The target is a DUF4468 domain-containing protein from Flavobacteriaceae.

Target sequence: MKHILLSLIVLVFTNCADKPSTESEQITAYYKGYINSDYEQIKKVLSDSLTTVFGDYITTYSHQSYYEQFKWDSIFKPVYKLDALKYEEGQFIATVSIRSLKLEFLKNTPMTCRYQFQFIAGKISRIEELDCNSVDWNVWQNEVDTLVNWIKINHPEMDGFIHDLSMQGAIDYLKAIELYKNREVD

Starting minibinder: MELRVAFDITIRPRSLENSDDPADTLTLTAGERIRVEPLNGDRDLRLVTEDGREFVFDRPRRFF

Computed backbone of the complex, before any changes:
């Protein structure tokens, strides 16, 4: 019995190269899901509960609530590039560059950030933003404030779009951007 | 302004990651009504639930 159990443990570990479940392969699959706009591929590598640490806030998602966030993001037609993936001092760190319609308007494209990944039972359970040194947060804030203030005056029926994290909120955000860009043409 | 929560979400400040106090965590349920009030020239948001819980959500620019 002990020899059979030991042999099974050894076989499982020695066959890790054939498994898509290594942590590096899980992170790669996660970003490939974003690249393909395929949430089922993303969901497969997530724990039932995902914690994100972005800026000064910790947010916890289910698979379903993360899907709503994914749909909101997808409206902006993001293009992801996994620039690097490293294992350093017991931590998985990904460098990711994003371009999108929103980031382009906010004059912050590409947005390049470093993320630390953590796992529970071979699934991604936590993603922590370490830095986004390419991003000018003052320019970001100024462009958002300019758009929001212009909409309050010129299209007050759309006011509140900036706080709407549903898919419709993202559609309204793009509409607001297009109205603003065309303000001098009509 | 009054909005409906689009999906279930739990948020807390990073400085309070290890807190066990339920008041340090904002839990929102899909369909729930919230009042959203901009603060400090729209830099910050004050969120008020129907039962009166209040949360100030600063610098959420990344999600907007």
């Amino acid at each position: 019995m002990k020899h059979i159990l030991l042999s099974l443990i050894v076989l499982v570990f020695t066959n890790c190269a054939d498994k898509p479940s290594t942590e590096s392969e899980q992170i790669t699959a996660y970003y490939k899901g974003y690249i393909n706009s395929d949430y089922e591929q993303i969901k497969k590598v997530l724990s039932d509960s995902l914690t994100t640490v972005f800026g000064d806030y910790i947010t916890t998602y289910s698979h379903q609530s993360y899907y709503e966030q994914f749909k909101w993001d997808s409206i902006f037609k993001p293009v992801y590039k996994l620039d690097a993936l490293k294992y350093e001092e017991g931590q998985f760190i990904a460098t990711v560059s994003i371009r999108s319609l929103k980031l382009e308007f906010l004059k912050n494209t590409p947005m390049t950030c470093r993320y630390q990944f953590q796992f529970i039972a071979g699934k991604i359970s936590r993603i922590e933003e370490l830095d986004c040194n390419s991003v000018d947060w003052n320019v970001w804030q100024n462009e958002v404030d300019t758009l929001v203030n212009w909409i309050k005056i010129n299209h007050p029926e759309m006011d509140g779009f900036i706080h709407d994290l549903s898919m419709q909120g993202a559609i309204d955000y793009l509409k607001a951007i297009e109205l603003y860009k065309n303000r001098e043409v009509d | 302004m009054e909005l409906r929560v689009a999906f279930d979400i739990t948020i807390r400040p990073r400085s309070l990651e290890n807190s066990d106090d339920p008041a340090d965590t904002l839990t929102l349920t899909a369909g729930e009504r919230i009042r959203v009030e901009p603060l400090n020239g729209d830099r910050d948001l004050r969120l008020v639930t129907e039962d009166g819980r209040e949360f100030v959500f600063d610098r959420p620019r990344r999600f907007f």

All structures and outcomes here were computed rather than measured, so every statement about binding is a prediction.

## Step 1: R14K + F63R

The binder's loop residue R14 lay against target V53 and D56, shared a backbone hydrogen bond with D56 and formed a salt bridge with E128. Binder F63, near the C-terminus, only grazed target W72 and L165.

The modelled interface improved, and the pair entered the working design. K14 kept the backbone bond and salt bridge. R63 met target F54 and took over a salt bridge to E129 from binder R62, while binder R61 gained one to target D145. Positive charge plausibly suited these acidic partners, though neither edit could be credited alone.

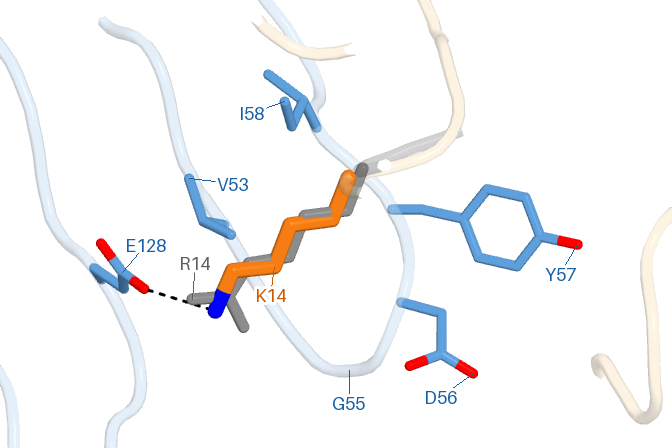
R14K near target V53, D56 and E128, with the old side chain in gray, the new one in orange and target residues in blue. Only one of the repeated predictions is pictured each time, with dashes for its possible hydrogen bonds; the discussion ignores those that don't recur across predictions.

## Step 2: F7G + R12K

In a binder loop, F7 rested against target S65, E68 and L165. R12, on the binder's second strand, touched target I58 and paired with its backbone.

A predicted gain followed, and both edits were kept. K12 preserved the contacts with I58, whereas G7 made little contact. The binder shifted, bringing its L3 against target L165 and its R4 into backbone pairing with target H163. Removing the ring may have let the first strand settle closer.

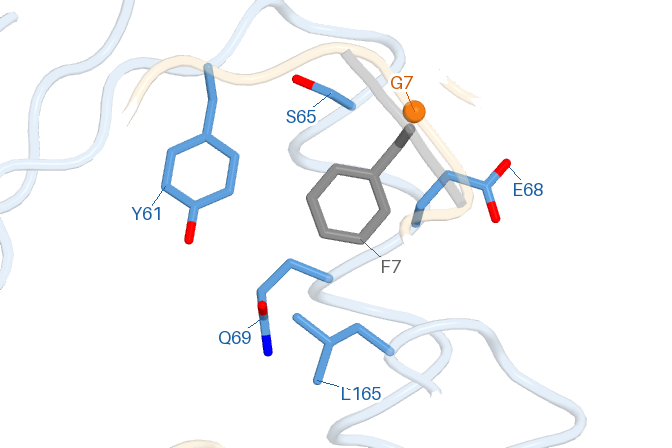
F7G beside target S65, E68 and L165.

## Step 3: L45H

L45, on the binder's fifth strand, made only glancing contact with target H163.

The modelled interface was essentially unchanged, and the working design retained leucine. H45 formed a hydrogen bond to target Y57. Such a bond replaces bonds to water, which may explain why it brought no net benefit.

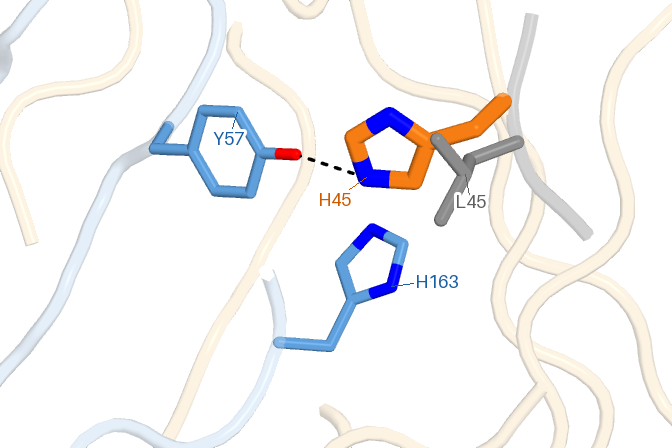
L45H with target Y57 and H163.

## Step 4: T10Q + E17F

Binder T10 paired with the backbone of target T60. The binder's loop residue E17 lay against target I58 and formed a salt bridge with R126.

The modelled interface deteriorated, so the pair was dropped. Q10 maintained the backbone pairing. F17 touched both I58 and R126 but could not supply a negative charge, and binder K14 lost its bridge to target E128. Those two missing bridges probably outweighed a new one between binder R61 and target D56, although a cost from Q10 remained possible.

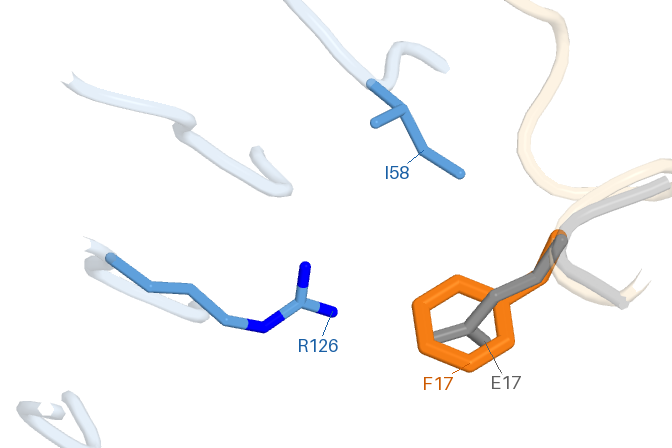
E17F next to target I58 and R126.

## Step 5: K14W + F64D

Binder K14 touched target V53, bonded to the D56 backbone and bridged to E128. The binder's terminal F64 sat against target I162, H163 and L165.

The predicted loss was large, and neither edit was kept. W14 held the backbone bond and reached target I58 but gave up the salt bridge, while D64 found no stable partner. The pair removed a charge match at one site and put a charge beside largely nonpolar surface at another, and either could have hurt.

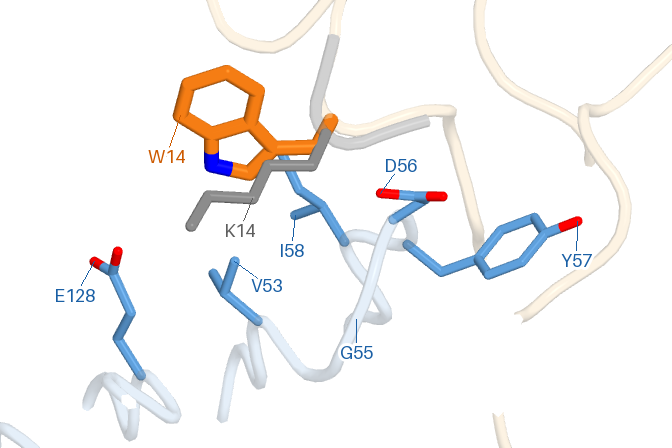
K14W among target V53, D56, I58 and E128.

## Step 6: I11A

I11, in the binder's second strand, leaned on target T59.

This edit produced a predicted loss and was discarded. A11 only brushed target I58 and T59. Isoleucine's branched side chain favors strand structure and fills more space than alanine's methyl group, so both packing and strand support may have suffered.

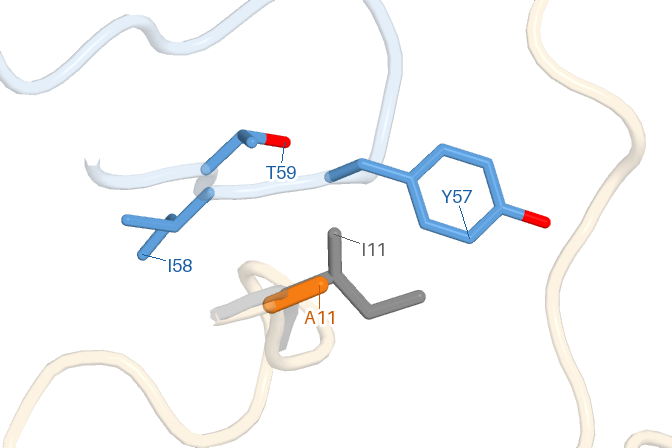
I11A opposite target Y57, I58 and T59.

## Step 7: F64G

This step removed the side chain of binder F64, which covered target I162, H163 and L165.

The modelled interface deteriorated, and phenylalanine stayed. G64 made a backbone hydrogen bond to target Y173, but the ring's packing was gone, as was the contact between binder I11 and target T59. Nonpolar bulk appeared useful here in this pose, consistent with F64D contributing to the loss in step 5.

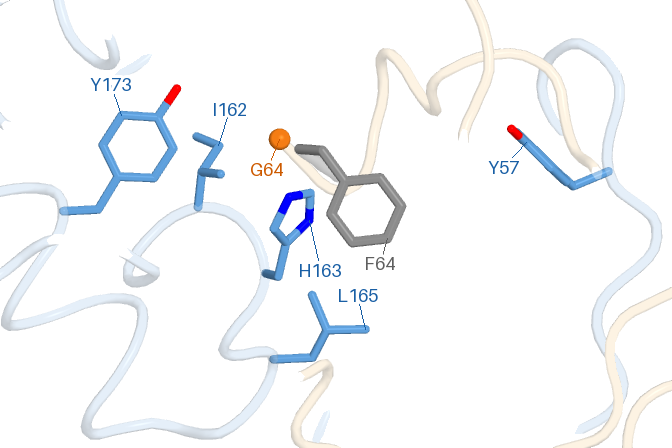
F64G near target I162, H163, L165 and Y173.

## Step 8: R4N + K12V

R4, on the binder's first strand, paired with the backbones of target H163 and L165 and touched D164. Binder K12 lay along target I58, joined to it through the backbone.

Together the edits gave a predicted loss and were set aside. Both new residues preserved these contacts, and N4 added a hydrogen bond to D164, though binder I11 slipped off target T59. The contacts offered no clear explanation. Removing two positive charges near an acidic surface was one possible cause.

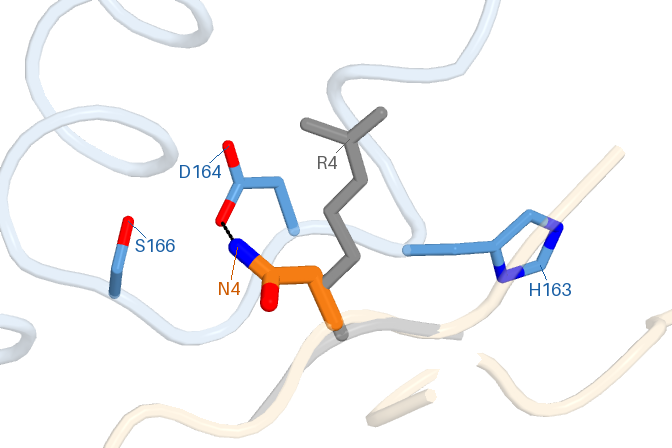
R4N alongside target H163, D164 and S166.

## Step 9: D58E + R59P

In the binder's last loop, D58 made a backbone hydrogen bond to target Y57 and sat close to the like charge of target D56. Binder R59 touched target Q141 and bridged to D145.

The modelled interface deteriorated, leaving the working design as it was. E58 kept the backbone bond and no longer crowded D56, but P59 lost the salt bridge and scarcely reached Y57. Binder F64 also left target L165. The missing charge and proline's restricted backbone were plausible causes, though not separable from D58E.

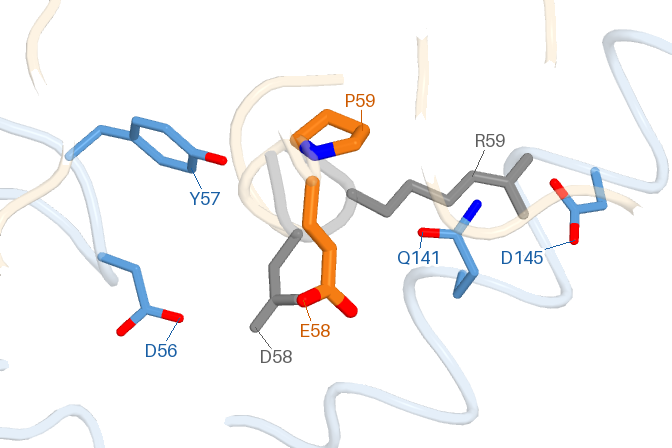
D58E + R59P with target D56, Y57, Q141 and D145.

## Step 10: E17A + L45G

Binder E17 touched target I58 and bridged to R126, while binder L45 just reached target H163.

A large predicted loss ruled out the pair. A17 lost the bridge and made only faint contact with I58, and G45 had no lasting target contact. As in step 4, removal of the glutamate accompanied a loss. Glycine may also have weakened the fifth strand, a cost that histidine would not have imposed to the same degree.

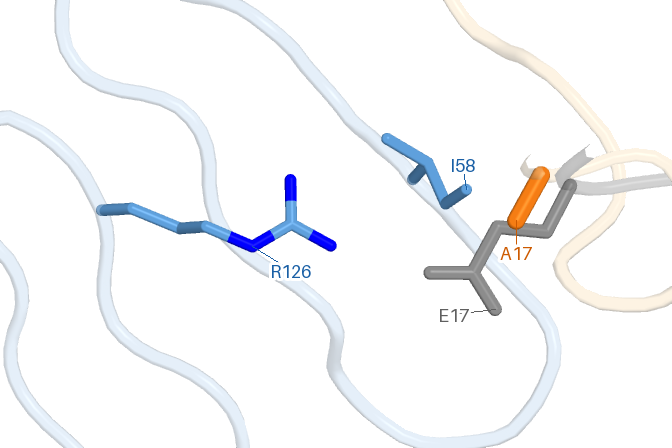
E17A facing target I58 and R126.

## Step 11: K12R

This edit restored the starting residue at binder position 12, where lysine touched target I58 and paired with its backbone.

There was no appreciable predicted change, and K12 remained. Arginine made the same contacts, so either long, basic side chain seemed acceptable. This pointed to F7G as the likely source of the gain in step 2.

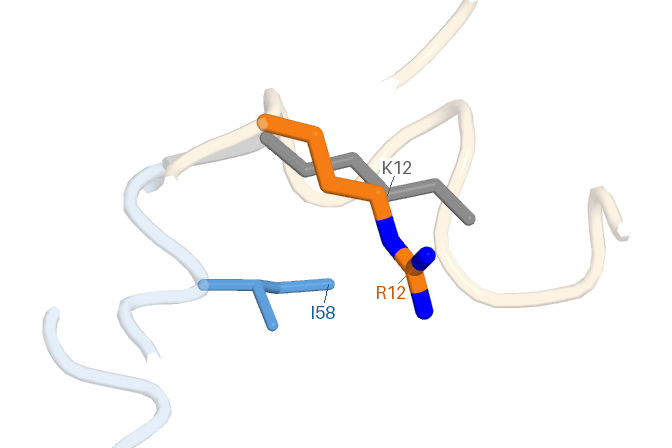
K12R against target I58.

## Step 12: D8A

Binder D8, in the loop before the second strand, formed a backbone hydrogen bond to target S65.

The modelled interface deteriorated sharply, and aspartate was retained. A8 made the same bond, and the loss of binder I11's contact with target T59 hardly explained so large an effect. Aspartate often stabilizes turns, so it may have helped shape the binder's loop.

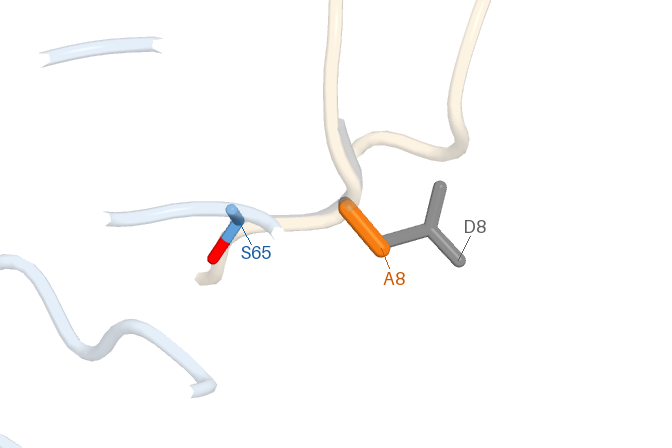
D8A beside target S65.

## Step 13: K14R + R63F

These edits reversed step 1. Binder K14 still contacted target V53, D56 and E128, but binder R63 now only skimmed target I162 and L165.

The modelled interface held about level, so the working design kept K14 and R63. R14 reproduced lysine's contacts, and F63 settled against L165. The earlier advantage may have depended on the pose, since R63 had by now lost its bridge to target E129.

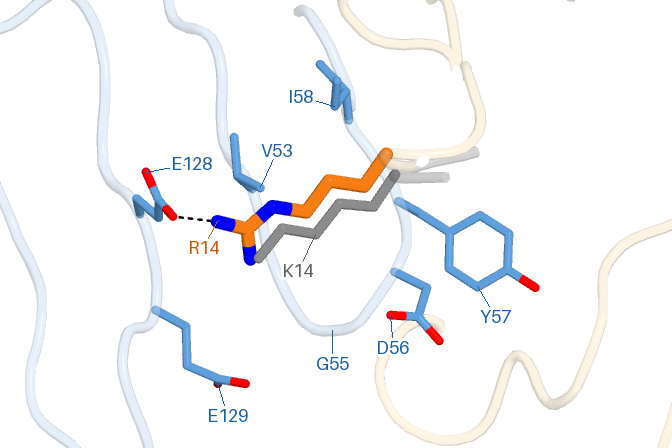
K14R near target V53, D56, E128 and E129.

## Step 14: A6K

A6, in the loop after the binder's first strand, touched target E68 and S166.

The modelled interface improved, and K6 joined the working design. Lysine lay against E68 without forming a salt bridge. The binder shifted, and its D8 gained backbone hydrogen bonds with target S62, while its M1, L3 and R4 lost contacts with target H163. The gain may have come from this repositioning, helped by positive charge near E68.

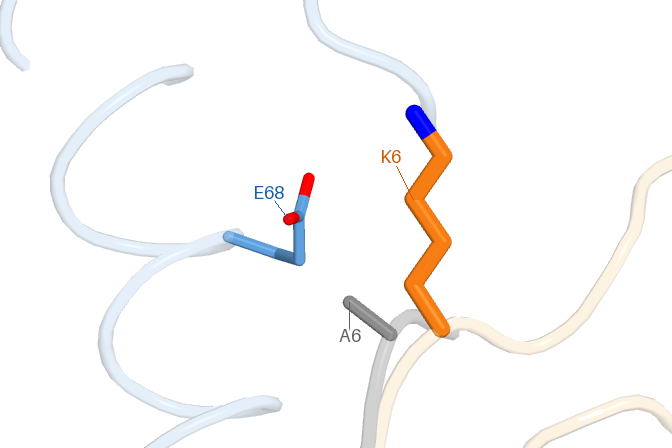
A6K beside target E68, with the old binder laid onto the new pose.

## Step 15: I9E + D42K

I9, on the binder's second strand, sat against target T59, Y61 and S65. The binder's loop residue D42 touched target V148, hydrogen-bonded to H163 and bridged to K152.

The result was a predicted loss, and both edits were rejected. E9 kept the same neighbors but placed a charge against the Y61 ring. K42 made only a backbone hydrogen bond to H163, and the bridge to K152 disappeared. Either change could have been responsible.

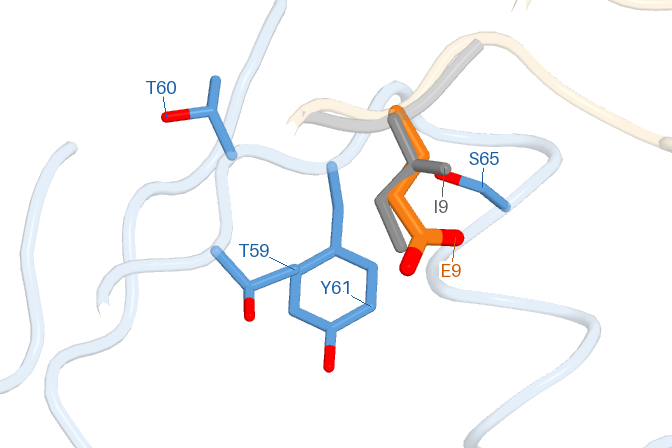
I9E among target T59, T60, Y61 and S65.

## What the predictions favor

The best design came from step 14 and carried A6K + F7G + R12K + R14K + F63R. Its interface was confidently modelled and showed a large predicted gain over the start.

Final minibinder: MELRVKGDITIKPKSLENSDDPADTLTLTAGERIRVEPLNGDRDLRLVTEDGREFVFDRPRRRF

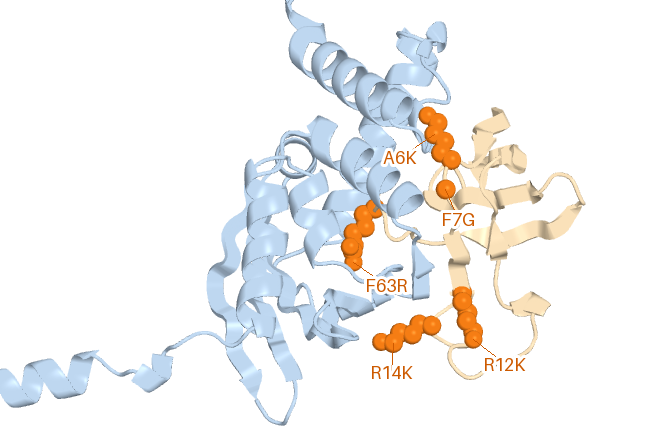
The whole final complex, with the target in pale blue, the binder in pale orange and side chains that differ from the start as orange spheres.

The predictions favored a binder whose residues 8, 10, 12 and 14 paired through the backbone with target S62, T60, I58 and D56. Along this stretch, the preferred residues were aspartate at 8, isoleucine at 9 and 11 to cover target Y61, T59 and Y57, and lysine or arginine at 12. The preceding loop did best with lysine at 6 and glycine at 7.

Around that strand, the models favored matched charges: a basic residue at binder position 14 for target E128, and acidic residues at 17 and 42 for target R126 and K152. Most of this evidence came from paired edits. Binder L3, V36 and L45 covered target H163 and L165, with histidine tolerated at 45. Phenylalanine was preferred at 64 when tested, although it made no steady contact in the final pose.

The changes to avoid, by these predictions, were trading salt bridges for aromatic bulk, shrinking I11, and replacing D8 with alanine. Pairs that put proline at 59 or glycine at 45 also fared poorly, and an added hydrogen bond did not by itself ensure a predicted gain.